# Substitutions in a minibinder against a Lactobacillaceae DUF3284 domain-containing protein

The starting design was a 79-residue helical minibinder directed at a DUF3284 domain-containing protein from Lactobacillaceae. All structures, and all gains, losses and neutral effects described here, were estimated by computation rather than measured.

Target sequence: MEIKQTLKMPPAALYKQIIHSVLVDINQQTGQALRPDQLNGFSYRKRFNAQQEGQITITQNLINQSYHYETKTNRNHYEIGYDITPADDGQQSLLTYNEKVIANRDSQQLNNWLSVTLLGWGRKHNFKKMLRAMEDHYQSEQV

Starting design: MEKENMTLEEFLEFMRTSSLEEIYRFLKENKEVFKKHIKAAIEEYIEENGLEEKYEERIDELVEEAYEDFEEYFAMNLN

The predicted pose of the binder on its target:
């Protein structure tokens, strides 16, 4: 799944909010207070609920440009990427979000079809809701 | 209860128009109805693509795999 959306915030502000959320998550899951420059290659275990967990590895972290990670669970390997491009002379950002699911099962093509067919709208809606929250937070700080 | 009489077409419309939170709640509260309609969707996919030789003996396995994949995805994305 790929989603592109323009946000009314500059790349540095968008990147800062993404990385802040990452650092908070790492601190909650591991107790570690990392700096942004310690993120690339960092790997940690995350518990999503009482029964489900995964191993997160940060695979790319380029200041104001990108944040990529992968999540490995017992079932699947997910690859997620945020890529930030300046828009409107640097006053806005174009966010390109990529999400990919990789499984070593011969049913992967069927599972991809099910995901697109049944969850396509909900996945896009959930992601845009999160982007709206980041944009609103930035704008509230500018007042 | 009224979800037990849901048609495949009504299920697909629900999935296409509902939020992830609504779908996740449905999946948890109506596991058998959810699996029933996933099975119907899988059977349709297999028939339309001529994949009976590959999948027809494994449909129940595929339904369980799909349910577990949805549940994992929701746990990761609704926190």
């Amino acid at each position: 799944m790929e989603i592109k959306q323009t946000l009314k915030m500059p790349p540095a502000a968008l990147y800062k909010q993404i990385i802040h959320s990452v650092l908070v998550d790492i601190n909650q899951q591991t107790g570690q207070a990392l700096r942004p420059d310690q993120l690339n290659g960092f790997s940690y275990r995350k518990r999503f609920n009482a029964q489900q967990e995964g191993q997160i590895t940060i695979t790319q972290n380029l200041i104001n440009q990108s944040y990529h990670y992968e999540t490995k669970t017992n079932r699947n390997h997910y690859e997620i990427g945020y890529d930030i491009t300046p828009a409107d002379d640097g006053q806005q950002s174009l966010l390109t979000y990529n999400e990919k699911v990789i499984a070593n099962r011969d049913s992967q093509q069927l599972n991809n079809w099910l995901s697109v067919t049944l969850l396509g709208w909900g996945r896009k809606h959930n992601f845009k809701k999160m982007l709206r929250a980041m944009e609103d937070h930035y704008q509230s700080e500018q007042v | 209860m009224e979800k037990e009489n849901m048609t495949l077409e009504e299920f697909l419309e629900f999935m296409r128009t509902s939020s992830l939170e609504e779908i996740y709640r449905f999946l948890k509260e109506n596991k058998e109805v959810f699996k029933k309609h996933i099975k119907a969707a899988i059977e349709e996919y297999i028939e339309e693509n001529g994949l009976e030789e590959k999948y027809e003996e494994r449909i129940d396995e595929l339904v369980e795999e799909a349910y577990e994949d949805f549940e994992e995805y929701f746990a990761m994305n609704l926190n």

Binder helix 5 supplied much of the interface. Its Glu65 and Asp69 engaged target Arg75 and Arg105, its Glu72 hydrogen-bonded to target Thr73, Asn76 and Tyr78, and its Met76 lay against target Phe48. Binder Phe11, Met15, Ile23, Ile42, Tyr45, Leu62, Phe70 and Phe74 covered a hydrophobic helical surface formed by target Leu110, Trp113, Leu114, Leu118 and Leu119.

Each mutant was made from and compared with the current lead, initially the starting design. Substituted positions all belong to the binder.

## Aspartate 69 to glycine and glutamate 71 to phenylalanine

This helix 5 mutant was predicted to impair binding severely and was dropped. Asp69 had formed salt bridges with target Arg75 and Arg105 and hydrogen bonds with Asn76 and Asn111, whereas Glu71 had no stable partner. The mutant could not be placed reliably on the target. Glycine removes the carboxylate and destabilizes helices, either of which may have contributed.

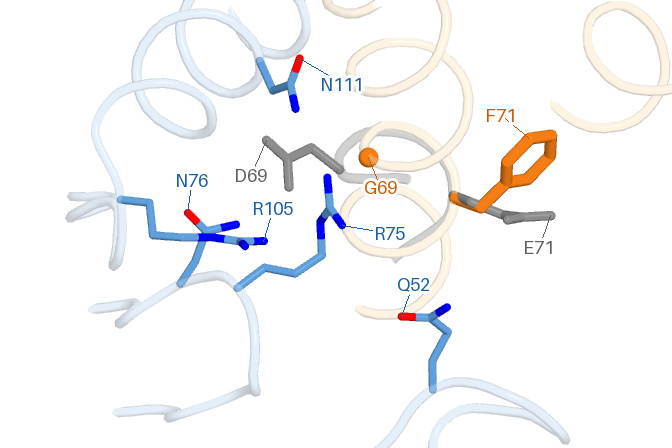
Aspartate 69 to glycine and glutamate 71 to phenylalanine near target Gln52, Arg75 and Arg105, with old side chains gray, new ones orange and target residues blue. The close-ups each come from a single predicted structure, whose polar contacts are dashed; the description keeps to bonds found in a majority of the models.

## Glutamate 65 to lysine and glutamate 72 to glutamine

The predicted effect was negative, and the starting design was kept. Lys65 preserved a backbone hydrogen bond to target Arg75 but lost the links to Arg105 and Ser107, plausibly because a positive charge suits this arginine-rich patch poorly. Gln72 traded hydrogen bonds with target Asn76 and Tyr78 for ones with Gln52 and Asn74.

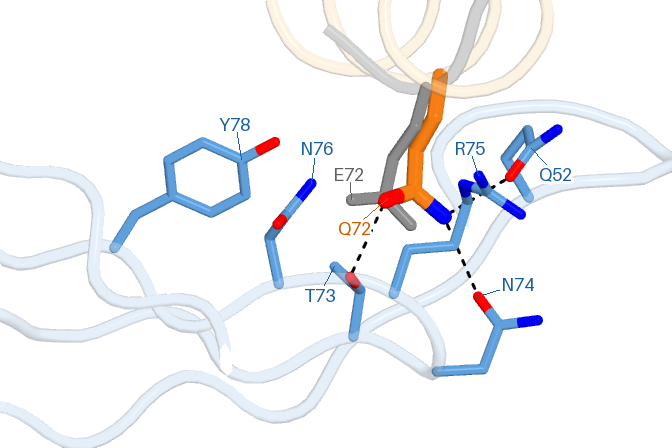
Glutamate 72 to glutamine among target Gln52, Thr73, Asn74, Asn76 and Tyr78.

## Leucine 12 to alanine and glutamate 72 to leucine

Predicted affinity decreased, so neither substitution was retained. Position 12, in helix 1, only grazed target Leu118 in either form. Leu72 rested against target Phe48, Gln52 and Thr73, but its nonpolar side chain could not reproduce the glutamate's hydrogen bonds. Binder Asp69 also lost its salt bridge to target Arg105.

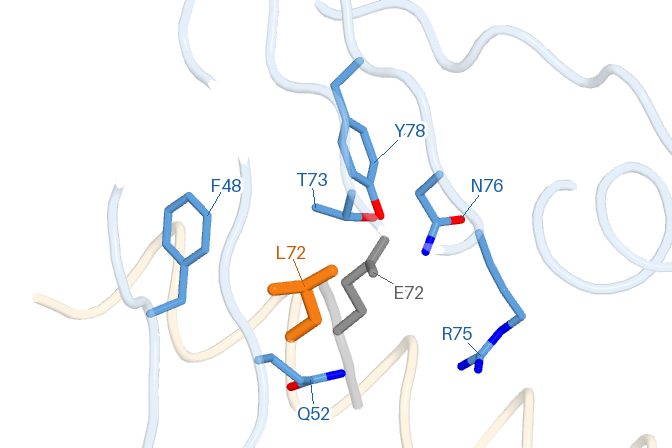
Glutamate 72 to leucine near target Phe48, Gln52, Thr73 and Tyr78.

## Arginine 58 to lysine and glutamate 65 to tryptophan

This mutant scored below the current lead and was discarded. In the loop before helix 5, Lys58 kept arginine's charge but not its salt bridge to target Asp106. Trp65 lay against target Ser107 without pairing with Arg105, which also lost binder Asp69. Added bulk apparently did not replace the charge pairs.

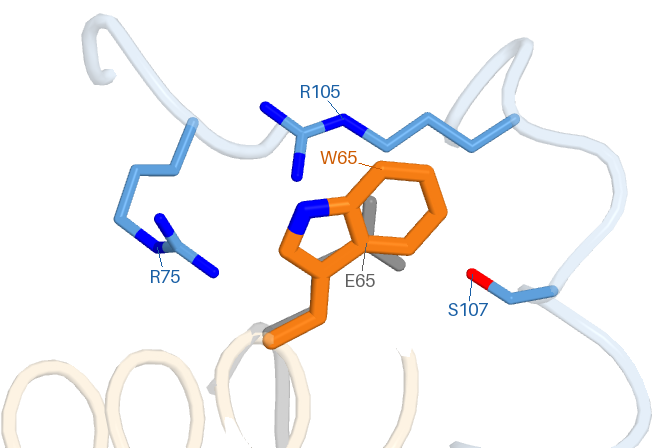
Glutamate 65 to tryptophan beside target Arg75, Arg105 and Ser107.

## Leucine 20 to threonine and glutamate 68 to proline

These substitutions were predicted to be tolerated but, offering no clear gain, were not adopted. In helix 2, Leu20 had contacted target Gly122, Arg123 and Asn126; the smaller threonine only brushed Asn126. Pro68 still leaned on target Arg75. New contacts, including binder Arg16 against target Trp121, may have offset the losses.

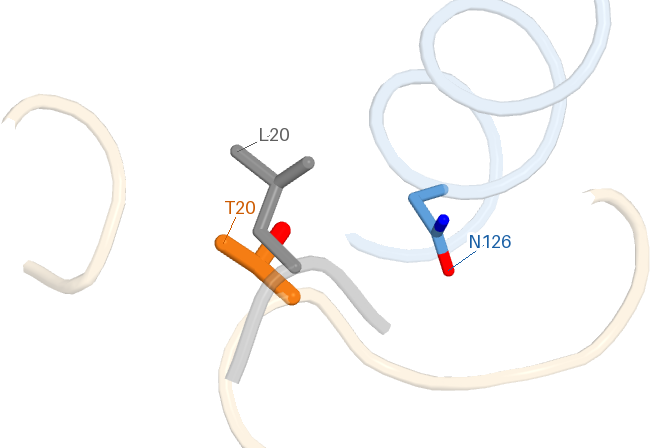
Leucine 20 to threonine near target Asn126, with the old binder superimposed on the new pose.

## Arginine 16 to lysine, leucine 20 to glutamate, glutamate 65 to aspartate and glutamate 71 to aspartate

The combination was predicted to improve binding and became the current lead. Asp65 formed salt bridges with both target Arg75 and Arg105 and hydrogen bonds with Ser107 and Asn111, suggesting that the shorter acid fitted this polar site better. Asp71 gained a hydrogen bond to target Gln52, and Lys16 settled against target Trp121. Glu20 made only marginal contact. No single substitution could be credited.

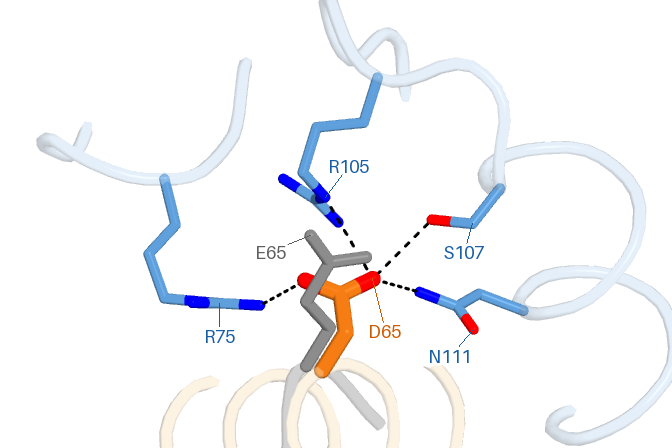
Glutamate 65 to aspartate among target Arg75, Arg105, Ser107 and Asn111.

## Phenylalanine 70 to leucine and glutamate 72 to lysine

Predicted affinity decreased sharply, and the mutant was rejected. Phe70 had spanned target Leu114, Ser115, Leu118 and Leu119, while Glu72 had bonded to target Thr73, Asn76 and Tyr78. No dependable binding arrangement emerged. Reduced hydrophobic coverage, a reversed charge near target Arg75, or both could have been responsible.

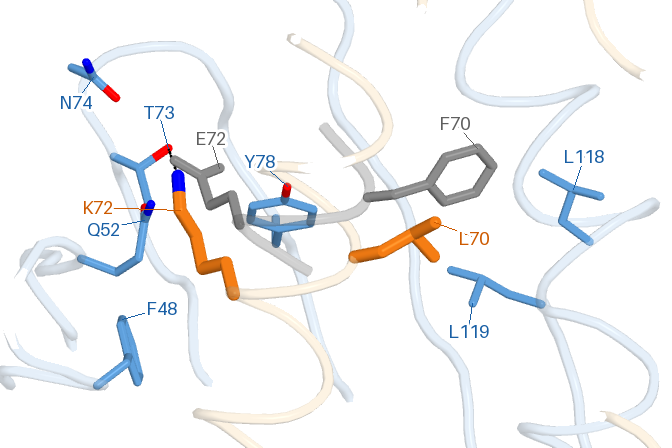
Phenylalanine 70 to leucine and glutamate 72 to lysine near target Thr73, Tyr78, Leu118 and Leu119.

## Phenylalanine 74 to leucine

This single substitution was predicted to be advantageous and was carried forward. Phe74, in helix 5, had touched target Leu119, whereas Leu74 had no persistent contact in this model. Elsewhere, binder Glu20 came against target Arg123 and binder Tyr24 hydrogen-bonded to target Asn49. The smaller side chain may have let neighboring residues seat better.

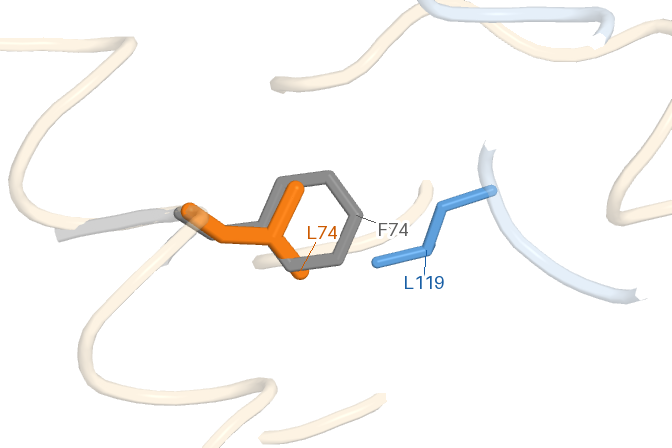
Phenylalanine 74 to leucine beside target Leu119.

## Glutamate 72 to aspartate and methionine 76 to isoleucine

The pair scored below the current lead and was set aside. Asp72 kept hydrogen bonds to target Thr73 and Tyr78 but lost the one to Asn76, probably for lack of reach. Ile76 lay against target Phe48 and Tyr78, as methionine had.

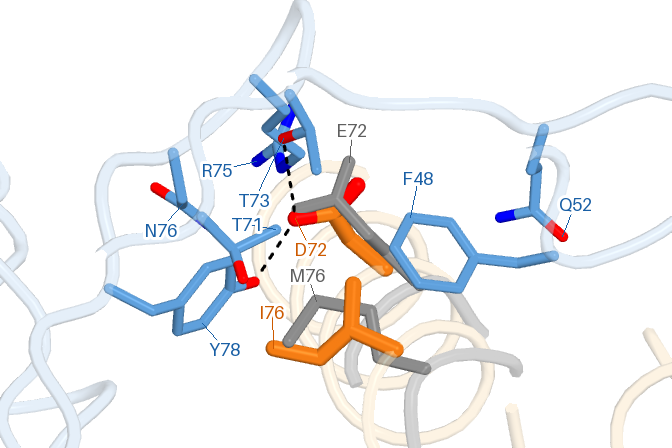
Glutamate 72 to aspartate and methionine 76 to isoleucine near target Phe48, Thr73, Asn76 and Tyr78.

## Tyrosine 45 to glutamine, aspartate 65 to glutamate, glutamate 68 to leucine and alanine 75 to glycine

Together these were predicted to be damaging, and none was kept. Gln45, in helix 3, stayed against target Trp113 but no longer covered Leu110. Glu65 paired with target Arg75 and Arg105 but lost the backbone hydrogen bond to Arg75, against which Leu68 still rested. Gly75 remained peripheral, and binder Tyr24 and Asp71 lost their hydrogen bonds to the target. The cost could not be apportioned.

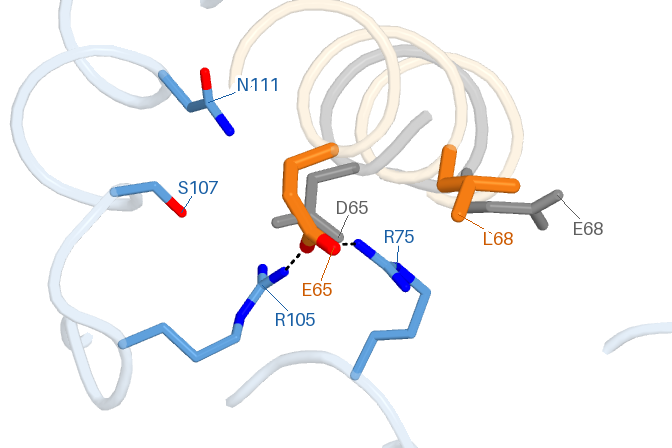
Aspartate 65 to glutamate and glutamate 68 to leucine near target Arg75 and Arg105.

## Isoleucine 42 to tryptophan and lysine 54 to tyrosine

The predicted effect was negative, leaving the current lead unchanged. Trp42, in helix 3, added target Asn111 to the existing contacts with Leu110 and Leu114, but binder Leu62 left Leu110, possibly crowded by the large ring. In helix 4, Tyr54 lost the lysine's faint contact with target Asp106.

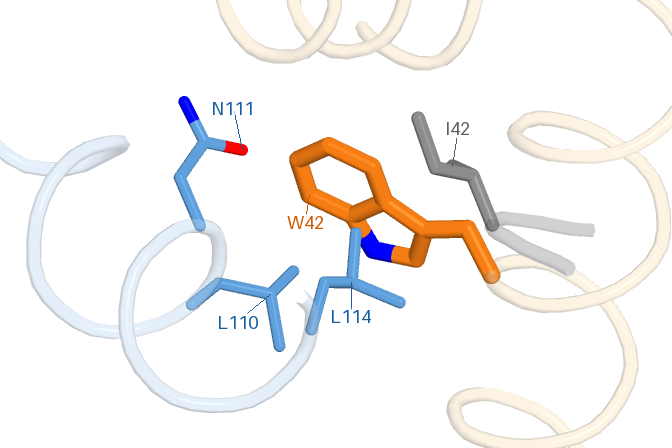
Isoleucine 42 to tryptophan against target Leu110, Asn111 and Leu114.

## Isoleucine 38 to leucine and methionine 76 to isoleucine

Predicted affinity increased, and this mutant became the current lead. Leu38, in helix 3, just reached target Leu118, Ile76 maintained contact with target Phe48 and Tyr78, and binder Asp65 regained a hydrogen bond to target Ser107. These small shifts explained little. Since Ile76 appeared here too, the earlier loss more likely arose from Asp72.

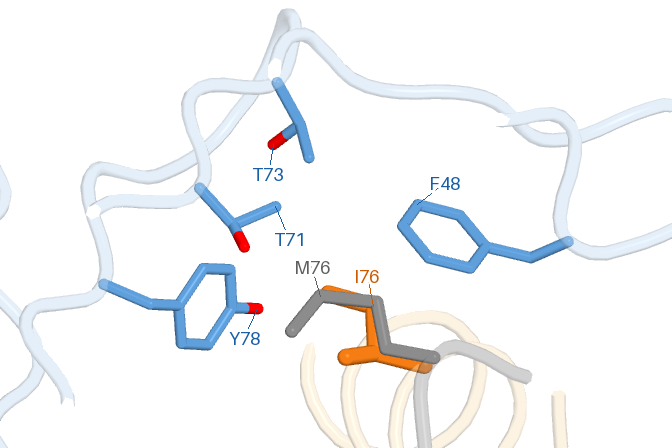
Methionine 76 to isoleucine beside target Phe48 and Tyr78.

## Glutamate 20 to asparagine and isoleucine 76 to leucine

This mutant scored far below the current lead and was abandoned. Glu20 had by now acquired a salt bridge to target Arg123 and a hydrogen bond to Asn126; the shorter, neutral asparagine merely touched Asn126. Leu76 kept the same aromatic partners, but nearby binder Leu74, Asn77 and Asn79 lost contacts. Because Thr20 had been tolerated in an earlier background, the lost charge may not have been the whole explanation.

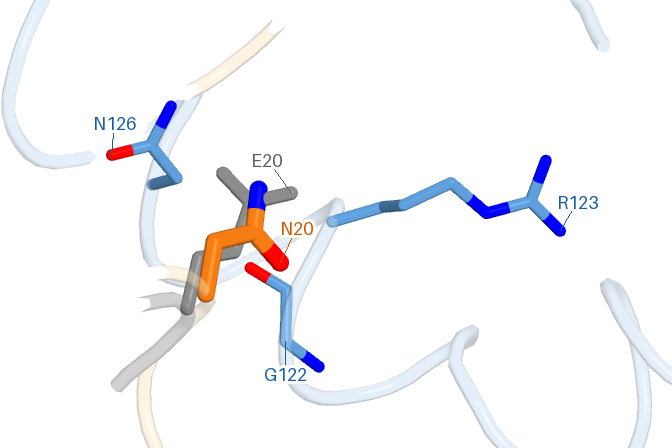
Glutamate 20 to asparagine near target Gly122, Arg123 and Asn126.

## Tyrosine 45 to glutamine and leucine 62 to glutamate

These substitutions were predicted to impair binding and were not retained. Gln45 hydrogen-bonded to target Trp113, but it left Leu110, and Glu62 in helix 5 scarcely reached that leucine. Although binder Tyr55 moved onto it, polar replacements seemed ill suited to this hydrophobic surface. Binder Arg58 also lost its salt bridge to target Asp106.

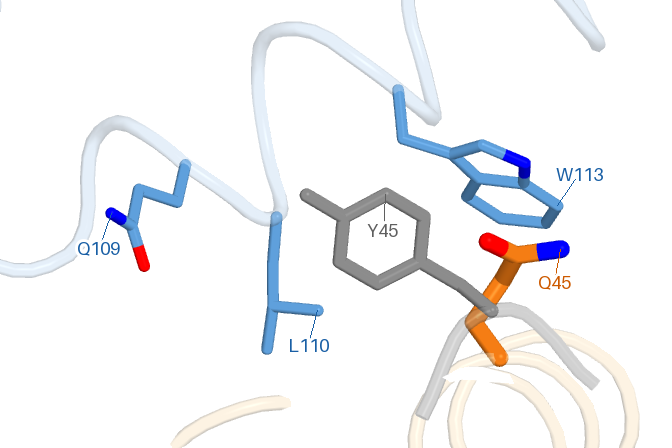
Tyrosine 45 to glutamine near target Gln109, Leu110 and Trp113.

## Glutamate 44 to valine

The predicted effect was neutral, and the current lead was kept. Neither side chain at this helix 3 position engaged the target, consistent with the lack of change.

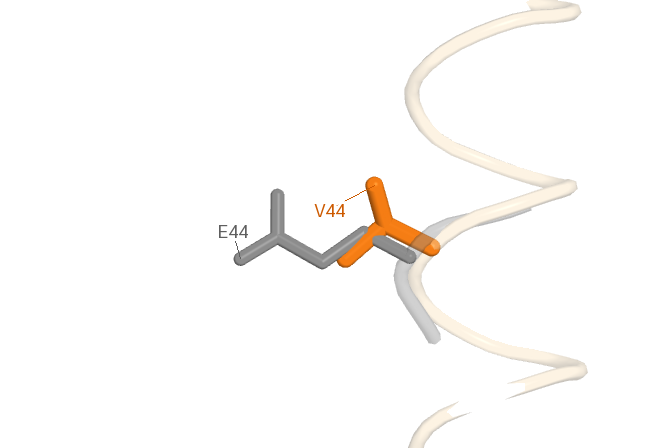
Glutamate 44 to valine, with no target residue close enough to be drawn.

## Glutamate 2 to aspartate and leucine 8 to tyrosine

This mutant scored above the current lead and replaced it. Position 2, in the N-terminal loop, and position 8, in helix 1, had no stable target contacts before or after. The interface therefore did not explain the gain, although an effect on the binder's own fold was possible.

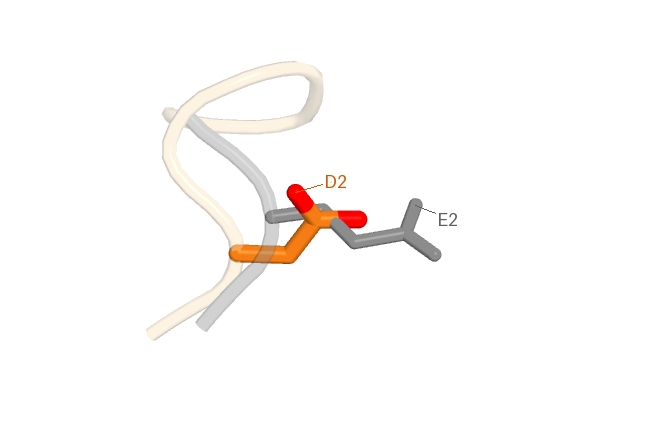
Glutamate 2 to aspartate, with no target residue close enough to be drawn.

## Alanine 41 to isoleucine and glutamate 72 to leucine

The pair was predicted to be damaging and was dropped. Ile41, in helix 3, made firmer contact with target Trp113 and Leu118, although binder Phe11 lost Leu118. Leu72 stayed among target Thr73, Arg75, Asn76 and Tyr78 without hydrogen-bonding to them, suggesting that filling this polar site was not enough.

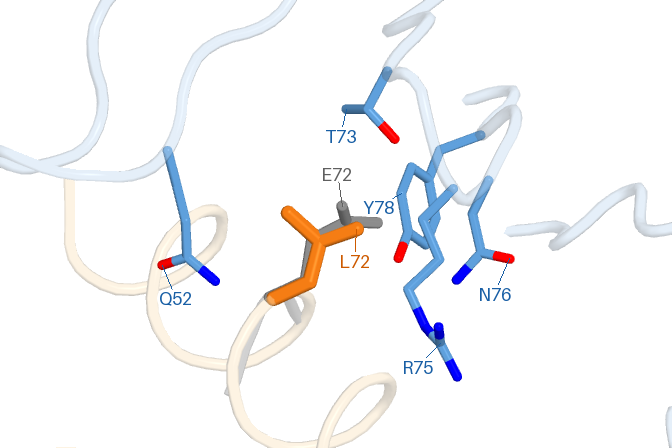
Glutamate 72 to leucine among target Thr73, Arg75, Asn76 and Tyr78.

## Glutamate 68 to leucine and aspartate 71 to phenylalanine

Predicted affinity decreased, and the current lead stood. Leu68 remained against target Arg75 but removed a negative charge beside it. Phe71 replaced the hydrogen bond to target Gln52 with simple packing, probably a poor exchange at this polar edge.

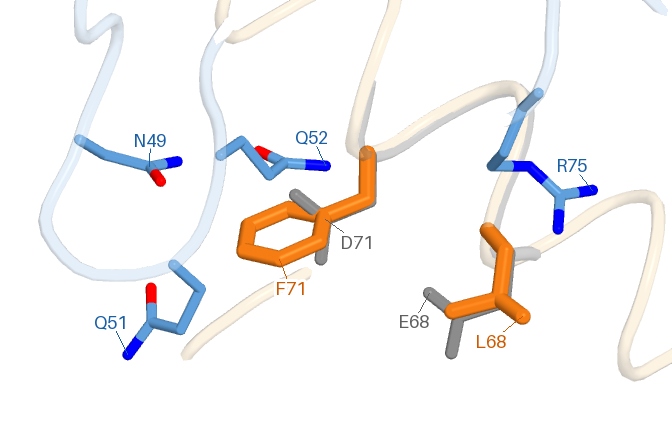
Glutamate 68 to leucine and aspartate 71 to phenylalanine near target Asn49, Gln52 and Arg75.

## The final design

The best design overall carried Asp2, Tyr8, Lys16, Glu20, Leu38, Asp65, Asp71, Leu74 and Ile76. It scored far above the starting design, with a confidently predicted interface.

Final design: MDKENMTYEEFLEFMKTSSEEEIYRFLKENKEVFKKHLKAAIEEYIEENGLEEKYEERIDELVEDAYEDFDEYLAINLN

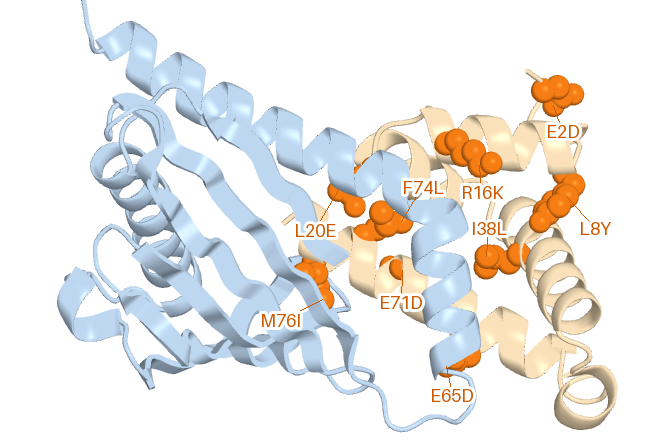
The final complex, with the target pale blue, the binder pale orange and side chains that differ from the start as orange spheres.

## What the predictions favored

The predictions favored an acidic face on binder helix 5: aspartates at 65 and 69 for target Arg75 and Arg105, aspartate at 71 for Gln52, and glutamate at 72 for Thr73, Asn76 and Tyr78. Every mutant that replaced Glu72 scored lower, although each carried another substitution. Binder Glu20 and Arg58 added salt bridges to target Arg123 and Asp106.

The target's leucine-rich helical surface was best matched by hydrophobic side chains, notably binder Ile42, Tyr45, Leu62 and Phe70, with leucine preferred to phenylalanine at 74. Isoleucine at binder position 76 suited target Phe48 and Tyr78.

Mostly on the evidence of combined substitutions, the predictions argued against basic or bulky nonpolar residues on the acidic face, glycine at 69, polar replacements over target Leu110, and tryptophan at 42.